Designing a minibinder against an NAD(P)-dependent oxidoreductase

The target is an NAD(P)-dependent oxidoreductase from Bacillales.

Target sequence: DDIEDLDVVVNACGAPLGEEEAHVEAGRALIKLLKEVDTRVIVVGGAGSLFVDEAHTTRVLETPDFPDMFKPTAKGQGRNLQDLQDSEGITWTFVSPSAEFDAEGKRTGSYTLGKDELLVNSQGNSYISYADYAIAIVDEAENVAHINERFTVVGEQV

Starting binder: QKRSRLEIRKFKLGGLTAFIVNTDDRNFLIVFDDADDLDVDLDVEFDDDDITVNIYGDDDIEYSSDDLANLLLVSLIIKRIFERSLKKQ

Backbone model:
């Protein structure tokens, strides 16, 4: 099958067309397709499932300031992450952007890695440009570092 | 420098749009939800070491800002894939 000839699948279905269930269904379809296949899936994830505290008691989407209009997308992305964490026989990585994900932001060429907690940059803002986030996606595809886990990235605004 | 296997091909998988991106090193599939059937194409231009991924749409379709943002992210990922492939030669 053609899927087995691919090295990496990038799941960019986390787009804001999203009803919660559509995000979940797309993610589950890829998990089923890639089960017992060596091809990696790297997921363009969301920041909503990151924790805002060291005790990991409150997620970004649960904070009072989180916009209601993005909650269905954030919940769907979080359920996709949970499905991946519960899965077996698939090789996955979920990459959460910063809370502010700026389509028009400048490319700096760098970013700072984190695990499950929301990061802030040198200005105290949780920010990354699309351009720097794309660099992080491709870095992970080429330099395997986060097998079967989620990581997050934060960048500088210039 | 040679660009022997730097290709983008588009196809549909039901309600999803997929771009197959081939390089000498790796083959990628980039998938996004295209429920509105955006009918967009991507093209790549090389100018010395600069790489531009262009997005072409249909003049008769009104694209939402969310759709355009998602397509921009996909194009930036593809641009970086090709940048890395050219540096390895």
């Amino acid at each position: 099958d053609d899927i087995e000839d691919l090295d990496v699948v990038v799941n960019a279905c986390g787009a804001p067309l999203g009803e919660e269930e559509a995000h979940v269904e797309a993610g589950r379809a890829l998990i089923k397709l890639l089960k017992e296949v060596d091809t990696r899936v790297i997921v363009v994830g969301g920041a909503g499932s990151l924790f805002v505290d060291e005790a990991h008691t409150t997620r970004v989407l649960e904070t009072p300031d989180f916009p209601d209009m993005f909650k269905p997308t954030a919940k769907g992305q979080g359920r996709n992450l949970q499905d991946l964490q519960d899965s077996e026989g698939i090789t996955w990585t979920f990459v959460s952007p910063s809370a502010e994900f700026d389509a028009e932001g400048k490319r700096t060429g760098s970013y700072t890695l984190g695990k499950d907690e929301l990061l802030v940059n040198s200005q105290g803002n949780s920010y990354i440009s699309y351009a720097d986030y794309a660099i992080a996606i491709v870095d992970e595809a080429e330099n395997v570092a986060h097998i079967n886990e989620r990581f997050t990235v934060v960048g500088e605004q210039v | 420098q040679k660009r022997s296997r730097l290709e983008i091909r588009k196809f549909k998988l039901g309600g999803l749009t997929a771009f197959i991106v081939n390089t000498d090193d790796r083959n990628f599939l980039i998938v996004f939800d295209d429920a509105d059937d955006l009918d967009v194409d991507l093209d790549v231009e090389f100018d010395d070491d600069d790489i531009t991924v262009n997005i072409y749409g249909d003049d008769d379709i009104e694209y939402s800002s969310d759709d355009l943002a998602n397509l921009l992210l996909v194009s930036l990922i593809i641009k970086r894939i090709f940048e890395r492939s050219l540096k390895k030669q």

All structures and outcomes here are model predictions, and experiments might show something different.

What do F28M, L29K and E83M do to the starting binder? The mutant ranks far worse and cannot be placed reliably on the target. Originally, binder F28 and L29 lie on a strand paired with the target's, F28 touching target V8 and A141, and L29 target L6 and V9. On the binder helix, E83 forms a salt bridge with target R107. Lysine may suit the nonpolar patch poorly, but any of the substitutions could contribute.

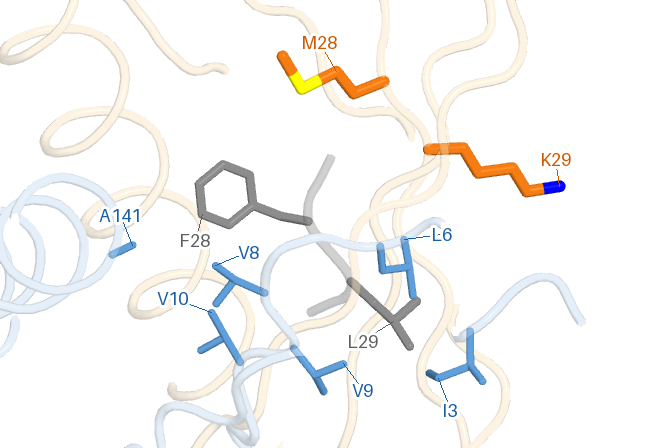
L29K and F28M overlaid on the earlier pose near target L6, V8, V9 and A141, with old side chains gray, new ones orange and target residues blue. Throughout, dashed lines are the polar contacts of just the one model drawn; the discussion ignores those that don't recur across predictions.

How do L16Y, I30P and I81L fare? Predicted affinity decreases sharply. Y16, on another binder strand, gains packing with target C13 and A26, and helix position 81 still meets target V138. Position 30 moves from target V10 to V9, and binder F32 loses target A12. Proline lacks a backbone NH and may distort the pairing strand.

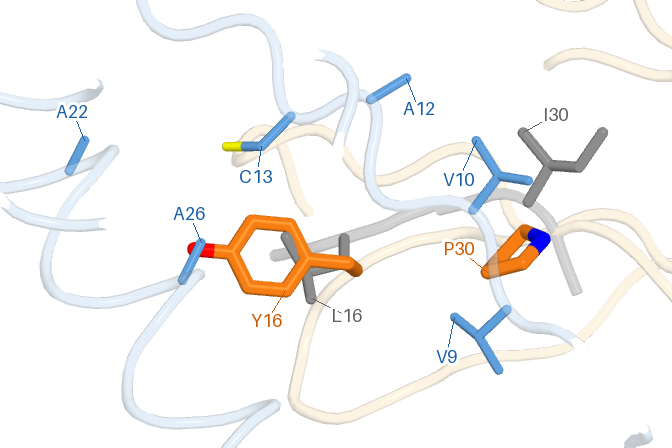
L16Y and I30P beside target V9, V10, C13 and A26.

What about L29R with I81A? This is a far poorer predicted binder. The pose shifts, and neither position holds a stable contact, giving up target L6, V9 and V138 and backbone hydrogen bonds to target V8 and V10. As with lysine, a long, positive side chain at 29 may unsettle the paired strands.

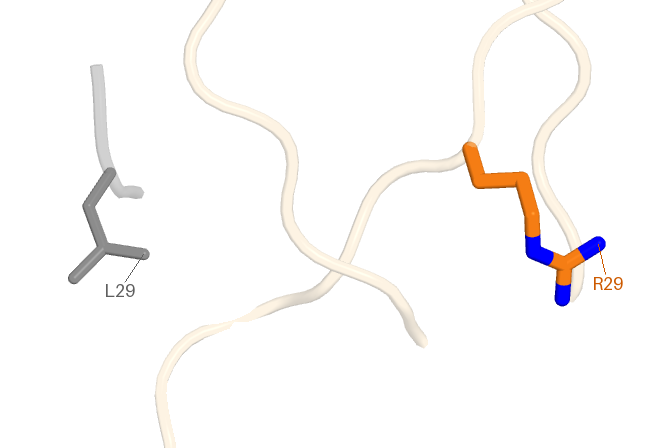
L29R, with the old binder overlaid on the new pose.

What follows from N70E and E83Q? The mutant ranks worse. Helix position 70 trades target A15 for P16, and neutral Q83 loses the salt bridge to target R107. Binder L76 and I81 also lose target A131 and V138, suggesting a less well seated helix, though the substitutions' effects cannot be separated.

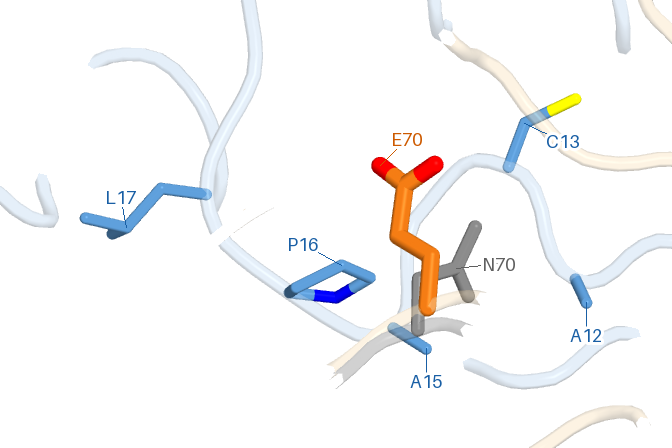
N70E near target A15, P16 and L17.

How does the binder respond to D25K, L73M and E83M? They are predicted to impair binding. Loop position 25 still only grazes target D7, and M73 keeps leucine's aromatic partners, target F101, Y130 and Y133. The bridge to target R107 disappears again, and binder I77 loses target I137. Either loss could weaken the helix's hold.

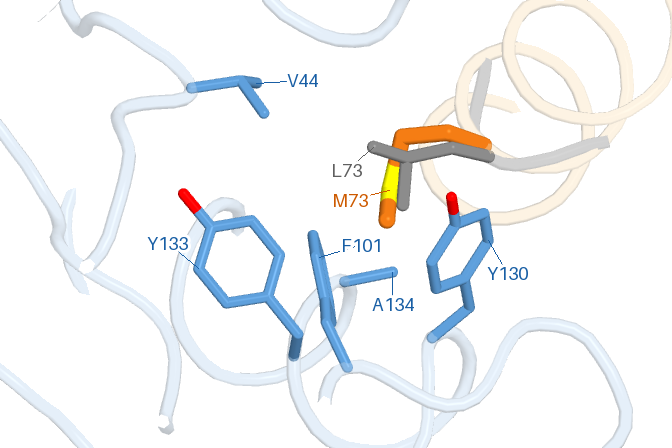
L73M among target F101, Y130 and Y133.

What happens with L16K, F32Y and E83R? Predicted affinity decreases. K16 gains packing with target C13, and Y32 retains target A12, but R83 has no lasting partner. Reversing the charge that faced target R107 is a plausible cause, consistent with the earlier mutants lacking E83.

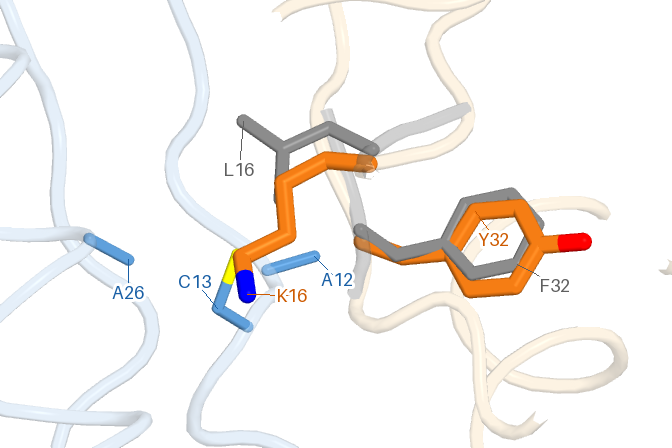
F32Y and L16K beside target A12, C13 and A26.

Where do I30Y, D66V and L73A leave the design? It ranks far worse. Y30 still meets target V10, and helix residue V66 reaches target L17, where aspartate only brushed target P16. A73 keeps target Y130 but loses F101 and Y133. Alanine probably underfills this pocket, although the bulkier Y30 may also carry a cost.

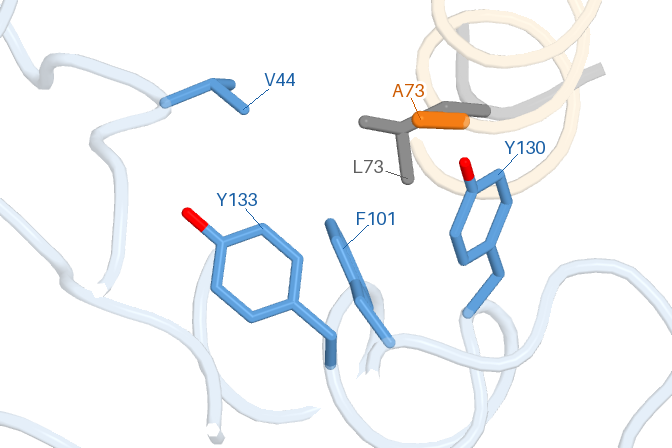
L73A facing target V44, F101, Y130 and Y133.

What is the effect of D25I and I77A? They are predicted to impair binding greatly. Position 25 stays peripheral, while helix position 77 goes from packing against target A134 and I137 to skimming A134 and V138. The salt bridge with target E142 also passes from binder R84 to R26. Lost hydrophobic bulk at 77 is the likeliest explanation.

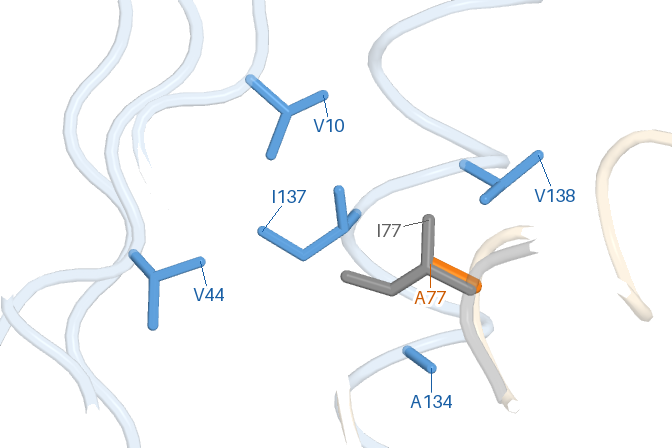
I77A near target A134, I137 and V138.

How do D33L and R84K compare? The mutant ranks about the same, so the starting design remains the running best. Strand residue L33 touches target C13 as aspartate did. K84 still lies against target E142 but bridges to target D139, while binder R26 takes up the E142 bridge. Lysine seems to preserve the charge match with this acidic patch.

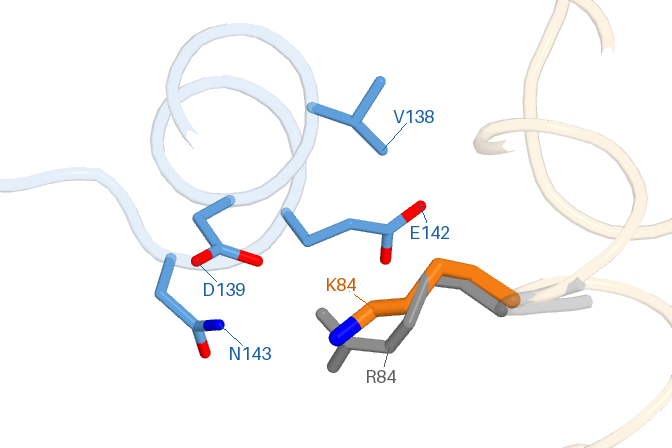
R84K beside target D139 and E142.

And F32M with D33F? Predicted affinity is essentially unchanged. M32 loosens the contact with target A12, and F33 meets target A22 instead of C13. This end of the binder strand appears tolerant of different side chains.

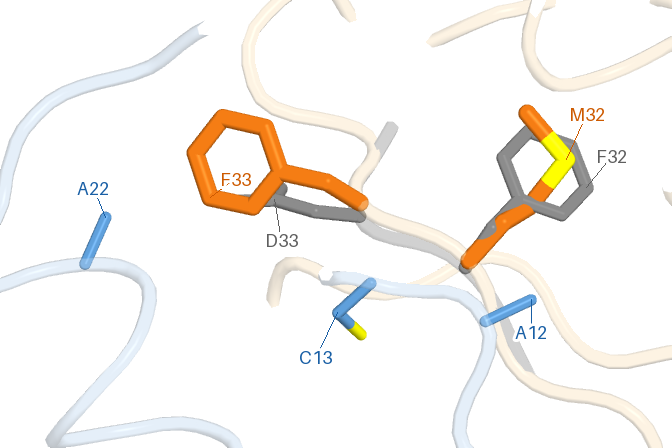
D33F and F32M near target A12, C13 and A22.

What comes of L29N and L72F? The mutant is a comparable predicted binder and is not carried forward. N29 retains target L6 and V9 and its backbone hydrogen bonds, while helix residue F72 retains target A103 and Y130. Contacts elsewhere are both gained and lost. Position 29 apparently does not require leucine to stay paired.

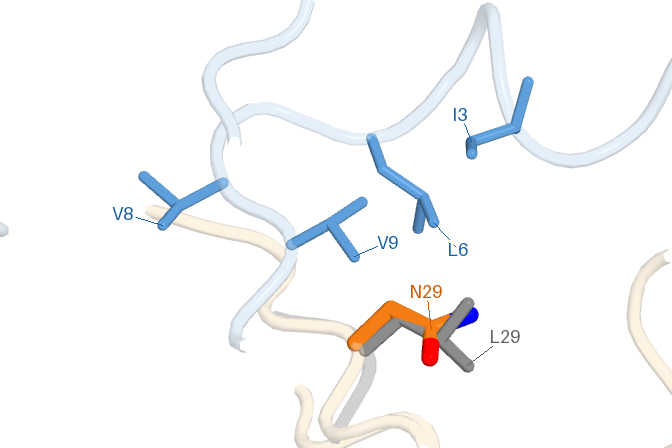
L29N among target I3, L6, V8 and V9.

What do D25N, D33E and L73E bring? The mutant ranks worse. N25 and E33 make only glancing contacts, and binder R26 replaces R84 in the bridge to target E142. E73 keeps target Y130 but loses F101 and Y133, plausibly because a carboxylate is costly to bury among aromatic rings.

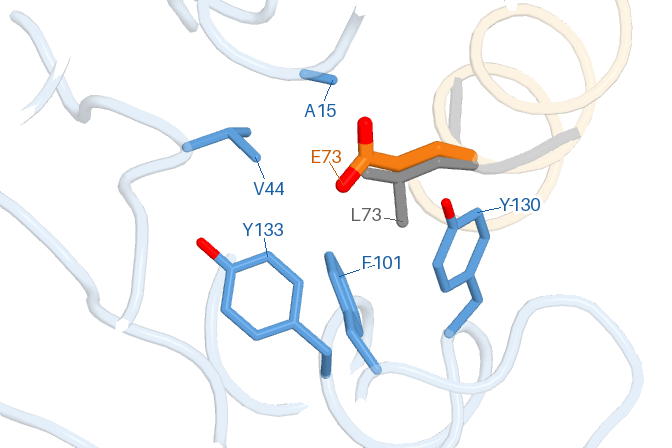
L73E facing target V44, F101, Y130 and Y133.

How does the pair D66M and L73W perform? Predicted affinity decreases steeply. Position 66 remains marginal, while W73 keeps target Y130 and Y133, loses F101 and adds A12, V44 and I137. Polar contacts around target E142 also rearrange. Tryptophan may be too large for the helix to sit comfortably, despite its wider reach.

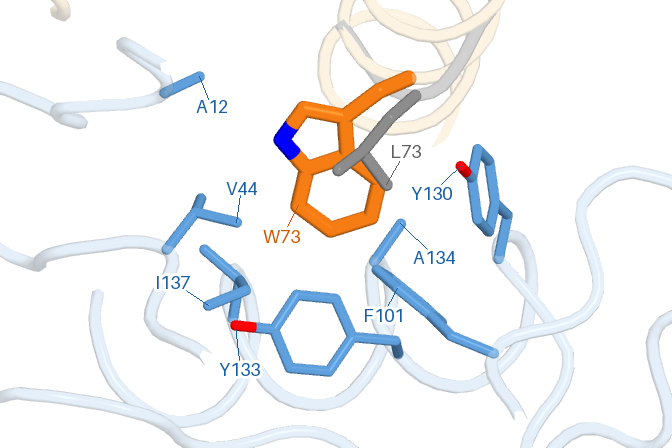
L73W among target A12, V44, F101, Y130, Y133 and I137.

What results from R26V, I81Y and R84N? This is a poorer predicted binder. Loop residue V26 keeps target D7 but loses E142, and N84 replaces the salt bridge to target E142 with a hydrogen bond. Y81 touches that glutamate as well as target V138. Removing positive charges beside an acidic surface may outweigh the added packing.

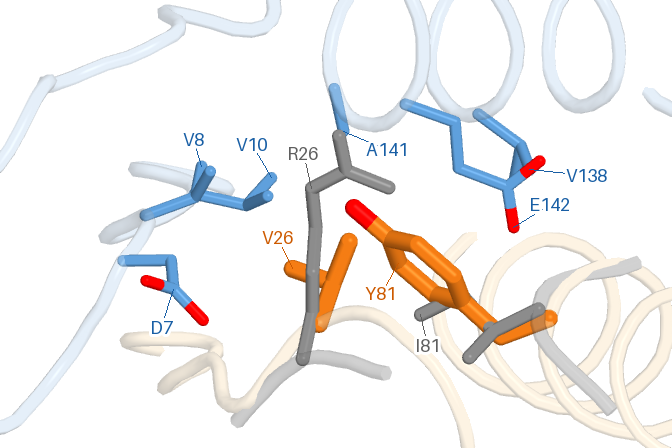
R26V and I81Y near target D7, V138 and E142.

What happens with L29A and A69Q? They are predicted to improve binding, and the mutant becomes the running best. A29 gives up target V9 but keeps target L6 and the backbone pairing. Helix residue Q69 adds target A103 to the existing Y130 contact. Binder L13 now reaches target I3 and V9, and binder L16 reaches target A26, while binder F32 and D33 lose their packing. A small residue at 29 may let neighboring strands settle closer, though Q69 could also be responsible.

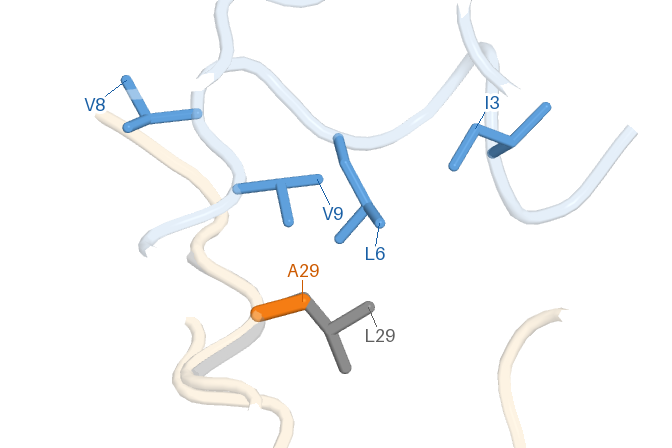
L29A among target I3, L6, V8 and V9.

On this new background, what do L72E, L73I and K88E do? The ranking hardly moves, and the running best stands. E72 loses target A103, and I73 loses target V44 and F101, but both keep target Y130, and I73 also keeps Y133. E88 forfeits lysine's salt bridge to target E142. New contacts from binder N70 to target A15 and L17 may compensate, but the contacts do not fully explain the tie.

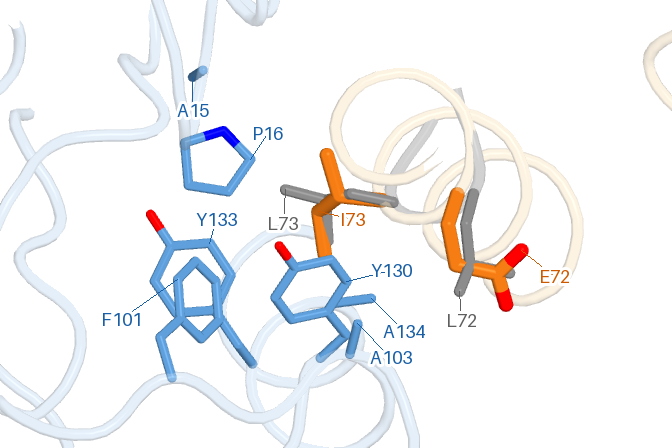
L73I and L72E near target F101, A103, Y130 and Y133.

How do R26K, N27K and N70E fare? The mutant ranks better and becomes the running best. K26 stays against target D7 and E142 but loses its hydrogen bond to the latter's backbone. K27 preserves strand pairing while dropping a hydrogen bond to target D5. E70 exchanges a hydrogen bond to the target A12 backbone for one to G14, and nestles against target C13 and G14. Binder R84 gains a bridge to target D139. The added positive charge at 27 may suit its acidic surroundings. Since N70E also appears in a poorer mutant alongside E83Q, its own contribution is uncertain.

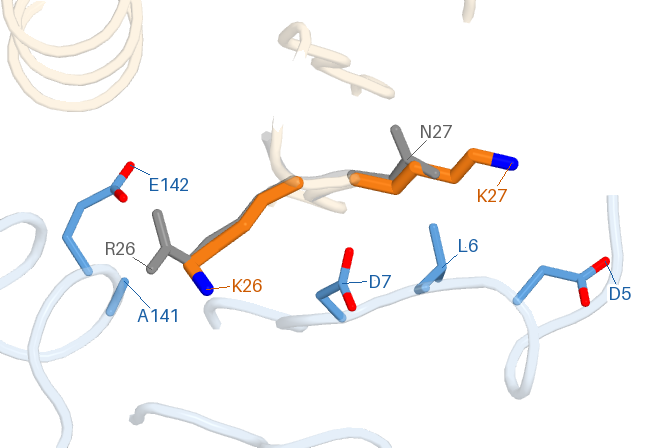
N27K and R26K beside target D5, L6, D7 and E142.

The overall best design carries R26K, N27K, L29A, A69Q and N70E. It ranks far better than the start, and its interface is predicted with confidence.

Final binder: QKRSRLEIRKFKLGGLTAFIVNTDDKKFAIVFDDADDLDVDLDVEFDDDDITVNIYGDDDIEYSSDDLQELLLVSLIIKRIFERSLKKQ

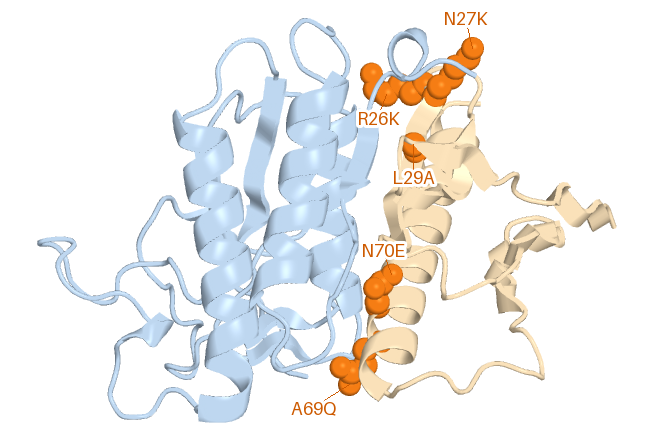
The whole final complex, with the target pale blue, the binder pale orange and side chains that differ from the start as orange spheres.

The predictions favor a binder that pairs a strand with the target and lays a helix alongside it, although every mutant combines substitutions, so preferences at single positions are inferences. Binder residues 27, 29 and 31 supply backbone hydrogen bonds along target D7 to C13, while hydrophobic F28 and I30 cover target V8, A141 and V10. Alanine is favored at 29, with leucine and asparagine tolerated. Lysine or arginine there, and proline or tyrosine at 30, occur only in far poorer predicted binders. Binder positions 32 and 33 are more forgiving.

On the helix, the predictions favor a medium, branched hydrophobic residue at 73 against target Y130 and Y133, rather than a tiny, charged or very large one. They also favor keeping isoleucine at 77, against target A134 and I137, and at 81, against target V138. Around this core, the best design places Q69 by target A103 and Y130, E70 by target G14, and positive side chains at 26, 27 and 84 near the acidic surface of target D7, D139 and E142. Binder E83 is worth keeping opposite target R107, since every mutant that replaces it is predicted to bind less well.